Researcher: How does a nanobody grip a surface where greasy side chains lie among charged ones, spread over helices and a strand? Our target is a Large polyvalent protein associated domain-containing protein from Eubacteriales, possibly just one domain of it.

Target sequence: MSDIEEILAALTPKWFDRATVYTGSEGEFRYRFRREKETVSAAVYTRLCYEKAEDVEEREFPRDEQGVESLRQWVAERYQSFLSSNKG

Starting nanobody: QVQLVESGGGLVQAGDSLRLSCAASGLTISNAIMGWFRQAPGREREFVASIDGYYGSTYGTDSVKGRFAISRDNAKNTMYLQMNSLKPEDTAVYYCAAFDGDEDGYISRYWGQGTQVTVSS

Modelled complex:
């Protein structure tokens, strides 16, 4: 299990009530979670900070158990896609 | 310095119960997401359960649902895993983990050294 998979597995809906923004990375793969009113916005990108990255993919998820599960799956899929694209 | 110390592991028979403890120092568990992971020989480490230290909300994997219960005592800065109806498949080293955001929101991870749980048939 990679470090990002460990963090994703441990997430709960209430995690996002503690802070507006969380960030992290796995090598060149970067992620950011932003709390909105009733959702969490998840972004994935590479190499640069969120504000400057040109490859940002972003999706909103409900802040409930089903939404967090969808967030886990989506970010994990993006990470696997990143790994496949960067295998040289 | 953050330290997480697991205890309560041991050798038991199928159907028995065990309670694991994770005592934290250098970190206030009410500010973190606390979790249990396990690793059986020759397998990758897998998620078991997590608890939000502030709100007390919990999440657990399907394989242990209904048998394991995660809890915490913020006054003792300690997390627990109550394991009931143990099966030989639950045999693993159990690790305590903490996930906490720094002042910039960057997620830090902390791990204990692990406690062995062995369930004989």

Modeller: It has to cover the nonpolar patches while leaving polar groups with partners or water. Every structure and outcome here is a prediction, with no binding measurement behind it. Numbering runs sequentially along each chain, without an antibody scheme, and the parent sequence means the best design so far.

Researcher: A colleague thinks G105N, in CDR3, binds more poorly than the parent sequence. Is that true?

Modeller: No, predicted binding is comparable, and the parent stays. Gly105 makes a backbone-to-backbone hydrogen bond with the target's Thr23. Such a bond needs no side chain, but the mutant's pose is too uncertain to say whether asparagine keeps it.

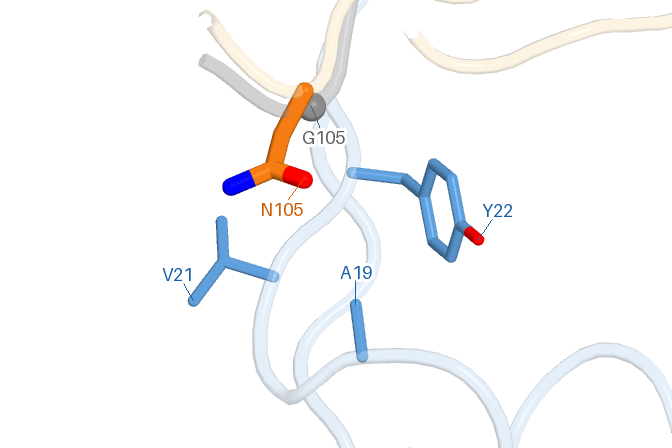
G105N near target Ala19, Val21 and Tyr22, with the old side chain gray, the new one orange and target residues blue, as in all the close-ups. Here and below, any dashes link polar atoms that lie close in one sampled model; the text goes by what most predictions agree on, which may be fewer bonds.

Researcher: Does Y55R/F99W bind more tightly?

Modeller: No, it is predicted to be weaker. Tyr55 in CDR2 lies against the target's Lys14 and Asp17, and Phe99 in CDR3 against its Glu6, Ile7, Ala10 and Trp15. No reliable pose emerges. Arginine might repel Lys14, or tryptophan might crowd the helix.

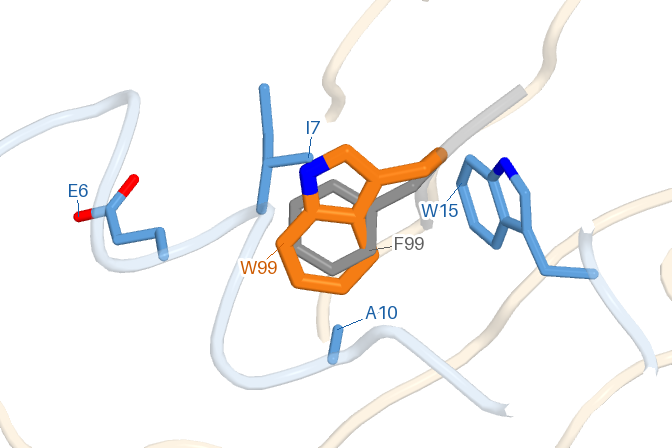
F99W laid onto the earlier design's pose, with target Glu6, Ile7, Ala10 and Trp15.

Researcher: Consider Y59E/F99W. Does it raise, lower or preserve binding?

Modeller: It lowers predicted binding. Tyr59 in CDR2 hydrogen-bonds to the target's Glu69 and rests on its Arg72, so glutamate could bring like charges together. The mutant cannot be placed reliably, though, and the recurring Trp99 is also a suspect.

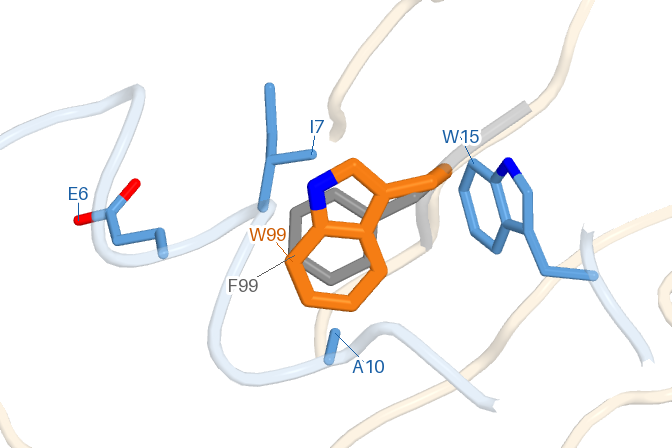
F99W from this mutant, overlaid on the earlier pose beside target Glu6, Ile7, Ala10 and Trp15.

Researcher: Is my colleague right to expect poorer binding from Y55F/Y106G?

Modeller: Yes, according to the prediction. Tyr55 loses its hydroxyl beside the target's Lys14 and Asp17, while Tyr106 in CDR3, which only grazes target Thr23, loses its whole side chain. Glycine may loosen the loop, but the pose is unresolved and either substitution could be responsible.

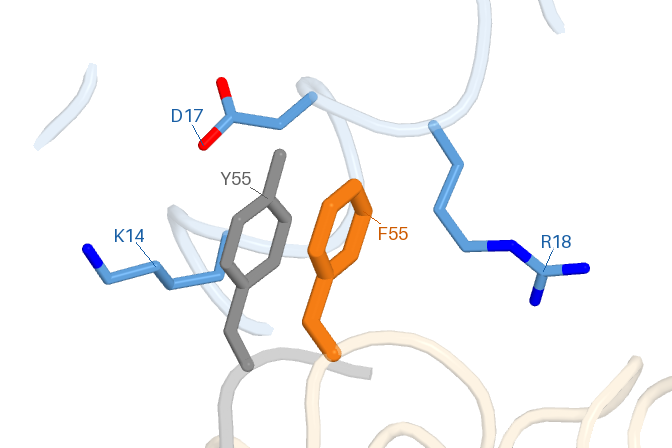
Y55F with target Lys14, Asp17 and Arg18.

Researcher: Does F99A/I107L tighten binding?

Modeller: No, modelled binding is weaker. In the parent, Phe99 and Ile107 of CDR3 both cover the target's Ile7 and Trp15, and Ile107 also reaches its Tyr22. Removing a ring and moving a branch point plausibly spoils that nonpolar fit, although there is no dependable pose to confirm it.

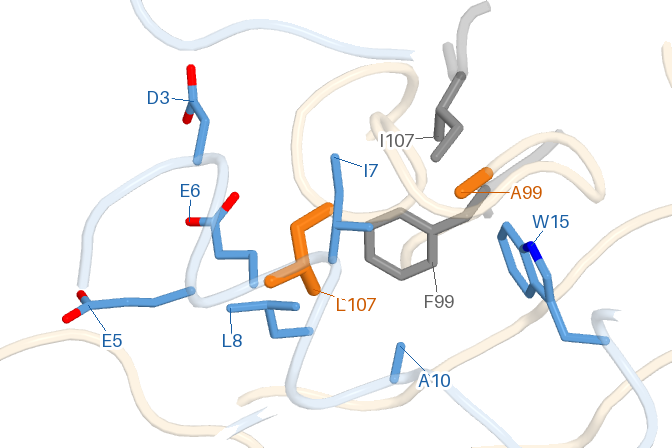
F99A/I107L laid onto the earlier pose, with target residues including Glu6, Ile7, Ala10 and Trp15.

Researcher: What does S57V/G101P do to binding?

Modeller: It raises predicted binding greatly, and this mutant becomes the parent sequence. Ser57 in CDR2 only skims the target's Thr12 and Lys14, whereas valine packs against Lys14. Gly101 in CDR3 hardly reaches target Tyr22, whereas proline sits against it. Elsewhere, binder Tyr55 gains contact with Arg18, and binder Arg109 gains a hydrogen bond to the Ser25 backbone and a salt bridge with Glu26. Both substitutions add nonpolar surface, and proline may stiffen the loop, but their shares cannot be separated.

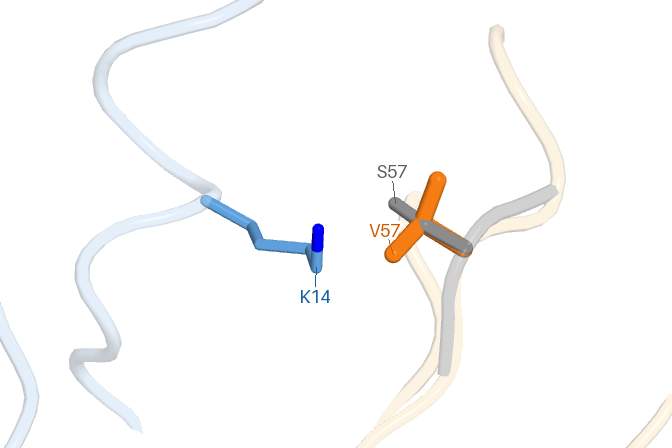
S57V beside target Lys14, with the old binder laid onto the new pose.

Researcher: My colleague suspects that I107S weakens binding. Does it?

Modeller: Yes, the predicted loss is large. Ile107 now leans on the target's Tyr22 and pairs its backbone with that of Thr23. The serine mutant has no trustworthy pose. Serine could make the same backbone bond in principle, so I infer that the hydrophobic side chain helps hold this stretch against the strand.

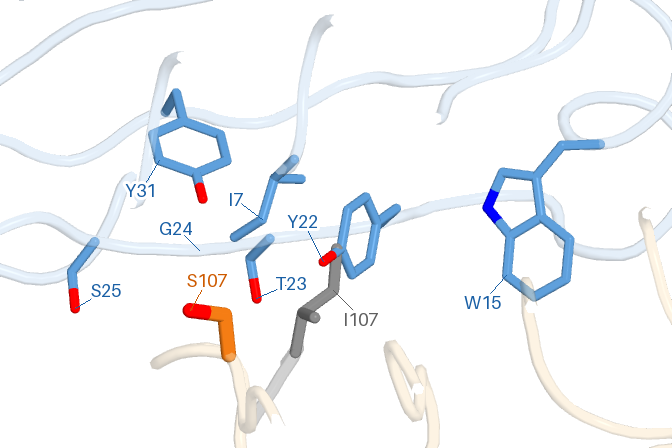
I107S among target residues including Ile7, Trp15, Tyr22 and Thr23.

Researcher: Is S30D/I33F a tighter binder than the parent sequence?

Modeller: No, it is predicted to be far weaker. Both positions are in CDR1, where Ser30 brushes the target's Arg18 and Ile33 contacts its Trp15. Aspartate near arginine sounds attractive, but no settled pose supports that pairing. Phenylalanine may be too bulky beside Trp15, though its effect is not isolated.

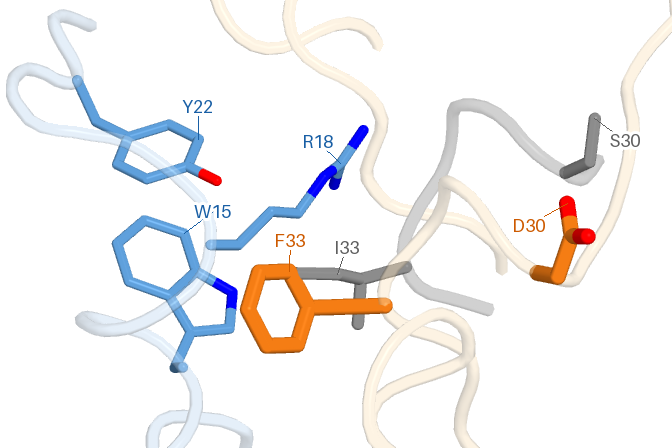
S30D/I33F with target Trp15, Arg18 and Tyr22.

Researcher: Take Y59N. Does binding rise, fall or hold?

Modeller: It rises sharply in the prediction, and Asn59 is carried forward. Tyr59, which in this parent rests on the target's Thr12, gives way to an amide that hydrogen-bonds to the backbone of target Ala9. Binder Asp52 gains packing on Trp15 and binder Tyr106 on Thr23, while binder Arg109 leaves Asp3. The shorter side chain probably allows closer seating while satisfying a backbone group on the helix.

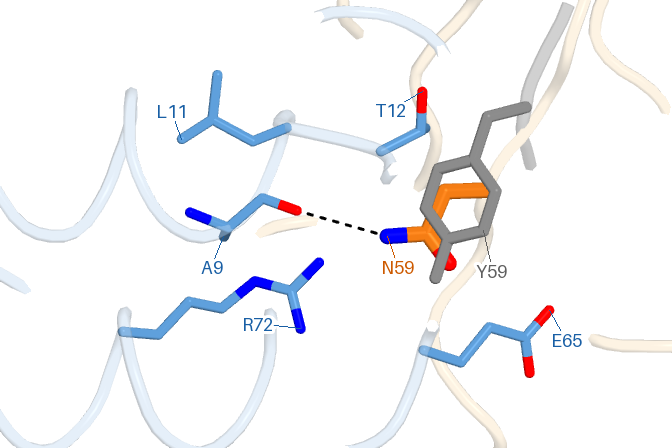
Y59N with target Ala9, Leu11, Thr12, Glu65 and Arg72.

Researcher: Does S50N/F99I bind more poorly, as my colleague believes?

Modeller: Yes, far more poorly in the model. Ser50 in CDR2 nestles against the target's Ala10 and hydrogen-bonds to its backbone, but asparagine bonds to target Glu6 instead. Ile99 keeps Glu6 and Ile7, exchanging Ala10 for Asp3. The pose shifts, and binder Ile33 moves from Leu11 and Trp15 to Ile7. Together the substitutions seem to pull the nanobody out of register with the helix.

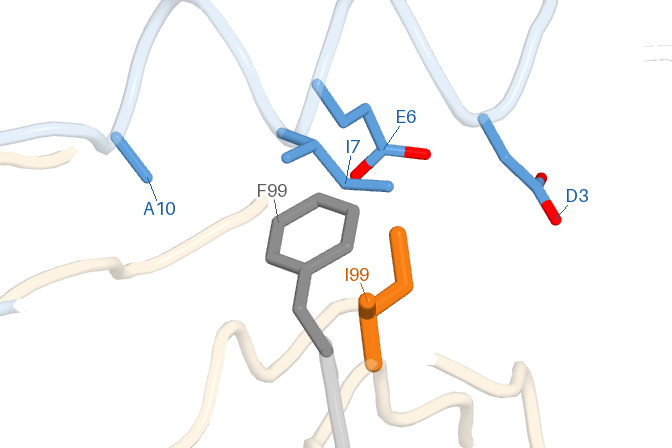
F99I with target Asp3, Glu6, Ile7 and Ala10.

Researcher: Does S50W/P101W give a firmer hold?

Modeller: No, computed binding is much weaker. Ser50 fits against the target's Ala10, and Pro101 now touches its Trp15 and Tyr22. Two large indole rings probably overfill these close contacts, but the mutant's placement is too doubtful to locate a clash.

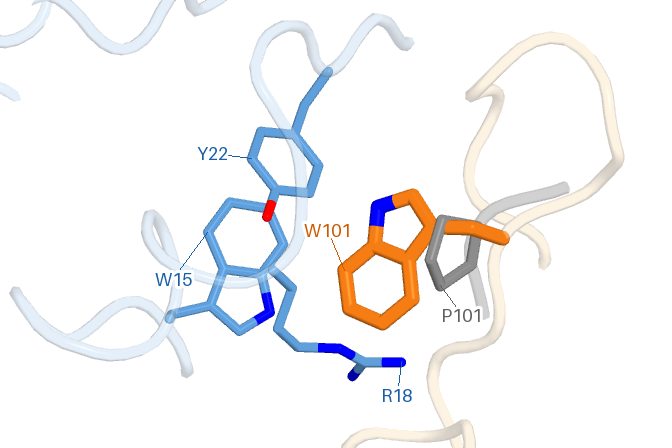
P101W with target Trp15, Arg18 and Tyr22.

Researcher: Which way does F99Y/R109G move binding?

Modeller: Steeply down, by prediction. Tyr99 still meets the target's Glu6 and Ile7 but loses Ala10. In CDR3, glycine gives up Arg109's bonds to target Ser25 and Glu26 and makes no lasting contact in return. A hydroxyl may sit badly in the nonpolar patch, or glycine may slacken the loop; this pair cannot tell us which.

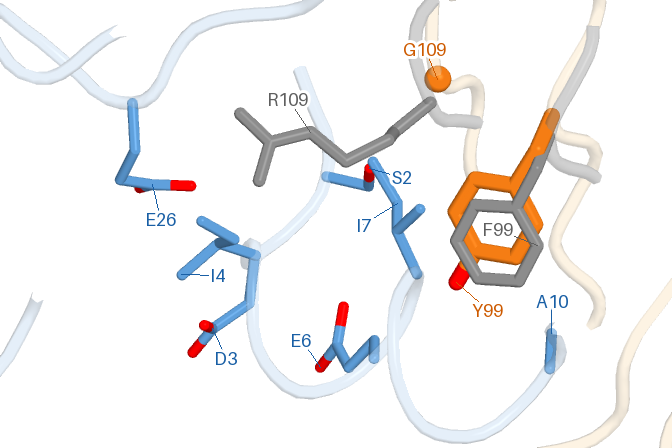
F99Y/R109G with target residues including Glu6, Ile7, Ala10 and Glu26.

Researcher: My colleague expects A32G/Y54R to bind less well. Is that so?

Modeller: Yes, predicted binding falls. Position 32 in CDR1 only grazes the target's Trp15 and Arg18, before and after. Tyr54 in CDR2 lies against Arg18, and arginine keeps that contact but brings a like charge close. Binder Asp52 gains a salt bridge to Arg18 while leaving Trp15, and binder Tyr106 leaves Thr23. Repulsion may contribute, as may the lost ring or glycine's flexibility.

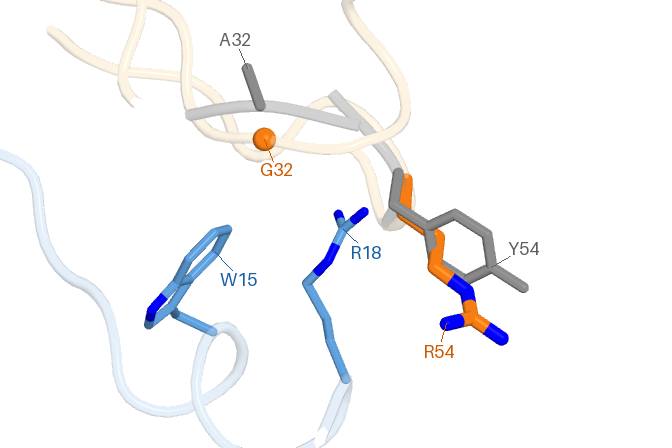
A32G/Y54R with target Trp15 and Arg18.

Researcher: Does Y106W bind the target more tightly?

Modeller: No, it is predicted to bind far more weakly. Tyr106 covers the target's Thr23 and Gly24 and hydrogen-bonds to its Ser25. Tryptophan touches all three but lacks that bond, and binder Asp52 loses its contact with Trp15. Extra ring surface apparently cannot replace tyrosine's polar fit along this strand.

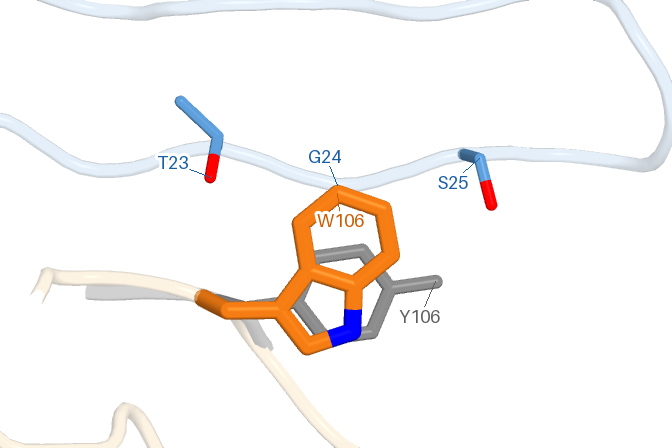
Y106W with target Thr23, Gly24 and Ser25.

Researcher: Consider Y54E. Is binding raised, lowered or preserved?

Modeller: It is lowered greatly in the model. Glutamate might seem a natural partner for the target's Arg18, yet it finds no steady contact, and Tyr54's packing there is gone. Binder Asp52 also leaves Trp15, although binder Ile107 reaches it. Since neither charge helps at position 54, I infer that the ring lying against Arg18 is what counts.

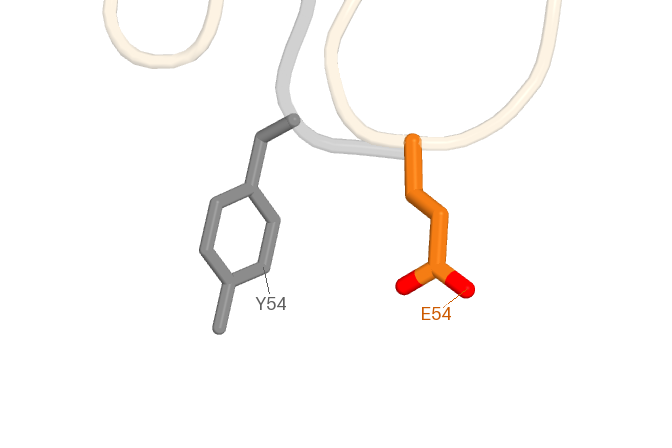
Y54E with the old binder laid onto the new pose, and no target residue near enough to be drawn.

Researcher: Is my colleague correct that F99L binds more poorly?

Modeller: Yes, and the predicted drop is large. Phe99 spans the target's Glu6, Ile7 and Ala10. Leucine keeps Ile7 and reaches Leu11 but loses the other two, and binder Tyr106 slips off Thr23. This lone substitution suggests that hydrophobicity is not enough, and that the helix needs phenylalanine's size and flat shape.

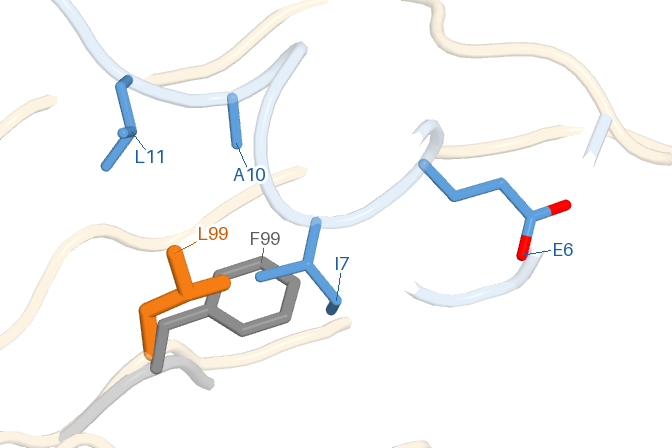
F99L with target Glu6, Ile7, Ala10 and Leu11.

Researcher: Would S50F/R109S bind more tightly?

Modeller: No, binding is expected to be far weaker, and no convincing pose appears. Phenylalanine cannot make Ser50's side-chain hydrogen bond and may crowd the target's Ala10. Serine cannot reproduce Arg109's salt bridge to target Glu26. Every larger residue at position 50 comes with a loss, but always alongside another substitution.

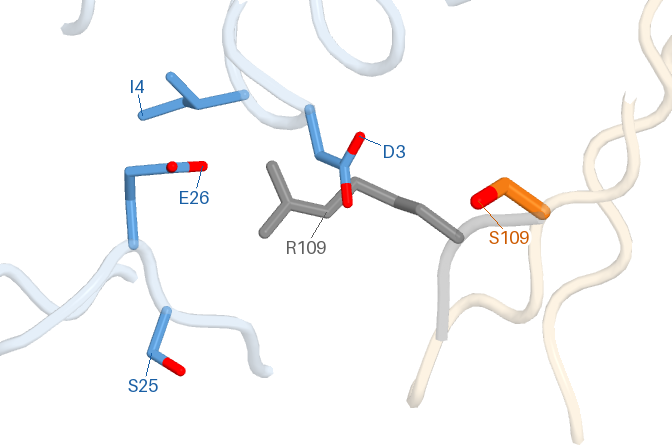
R109S with target Asp3, Ile4, Ser25 and Glu26.

Researcher: And P101F: does it strengthen, weaken or preserve binding?

Modeller: It weakens predicted binding greatly. Phenylalanine touches the target's Trp15 and Tyr22 just as proline does. However, binder Tyr54 leaves Arg18, binder Asp52 trades Trp15 for a salt bridge to Arg18, and framework Glu44 loses its hydrogen bond to the backbone of target Met1. Proline's compact, rigid ring probably keeps the surrounding loops seated.

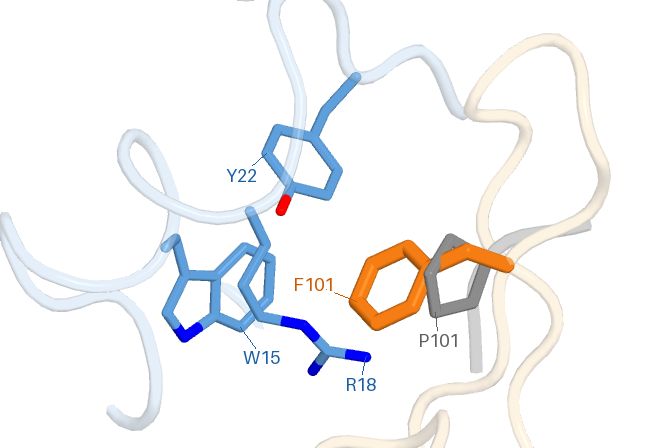
P101F with target Trp15, Arg18 and Tyr22.

Researcher: My colleague thinks I33L/R109T binds more poorly than the parent sequence. Is that true?

Modeller: No, it is predicted to bind more strongly, and it becomes the parent. Leu33 covers the same target residues as Ile33, namely Ala10, Leu11 and Trp15. Thr109 gives up the bonds to Ser25 and Glu26 and rests on target Asp3. In the framework, Trp111 gains a hydrogen bond to Asp3, while Glu44 loses its bond to Met1. A snugger fit along the helix may explain the gain, though neither substitution can claim it alone. The Glu26 salt bridge is evidently dispensable here.

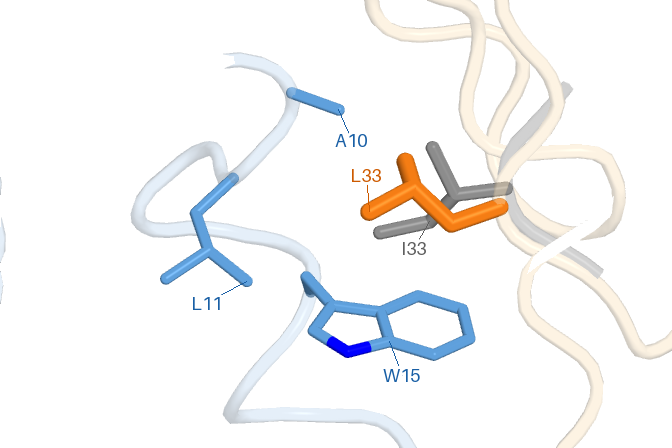
I33L with target Ala10, Leu11 and Trp15.

Researcher: Which design is best overall?

Modeller: This one, carrying I33L/S57V/Y59N/G101P/R109T. It is predicted to bind far better than the starting nanobody, and its interface is modelled with confidence.

Final sequence: QVQLVESGGGLVQAGDSLRLSCAASGLTISNALMGWFRQAPGREREFVASIDGYYGVTNGTDSVKGRFAISRDNAKNTMYLQMNSLKPEDTAVYYCAAFDPDEDGYISTYWGQGTQVTVSS

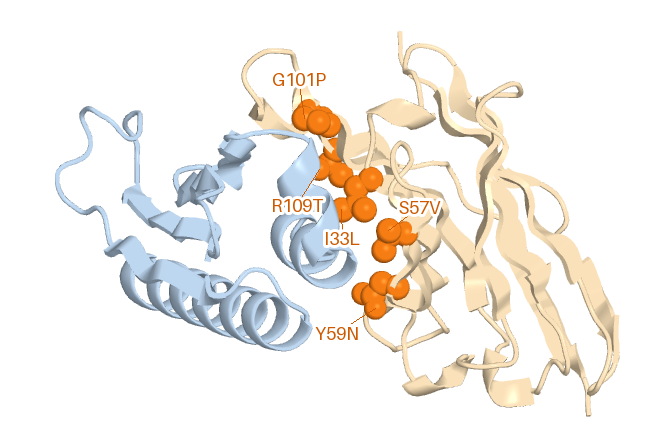
The final complex, with the target pale blue, the binder pale orange and side chains that differ from the start as orange spheres.

Researcher: So what does this target want from a binder?

Modeller: The predictions favor closely sized nonpolar side chains over the target's patch of Ile7, Ala10, Leu11, Trp15 and Tyr22, supplied by the binder's Phe99, aliphatic Leu33, compact Pro101 and hydrophobic Ile107. Small polar Ser50 and Asn59 hydrogen-bond to the target's backbone at Ala10 and Ala9. Along the target's strand, binder residues 105 and 107 pair their backbones with Thr23, and Tyr106 bonds to Ser25.

Around the edge, the models favor the binder's Tyr54, Tyr55 and Val57 lying against the target's Arg18 and Lys14, and Thr109 beside its Asp3. The framework contributes Phe47 on the helix, an Arg45 salt bridge to target Glu6 and a Trp111 hydrogen bond to Asp3, though none of these is varied.

The predictions argue against replacing Phe99, putting a large aromatic at 101, tryptophan at 106, a small polar residue at 107 or a charge at 54. Less certainly, because those substitutions come in pairs, they also discourage added bulk at 33 and 50.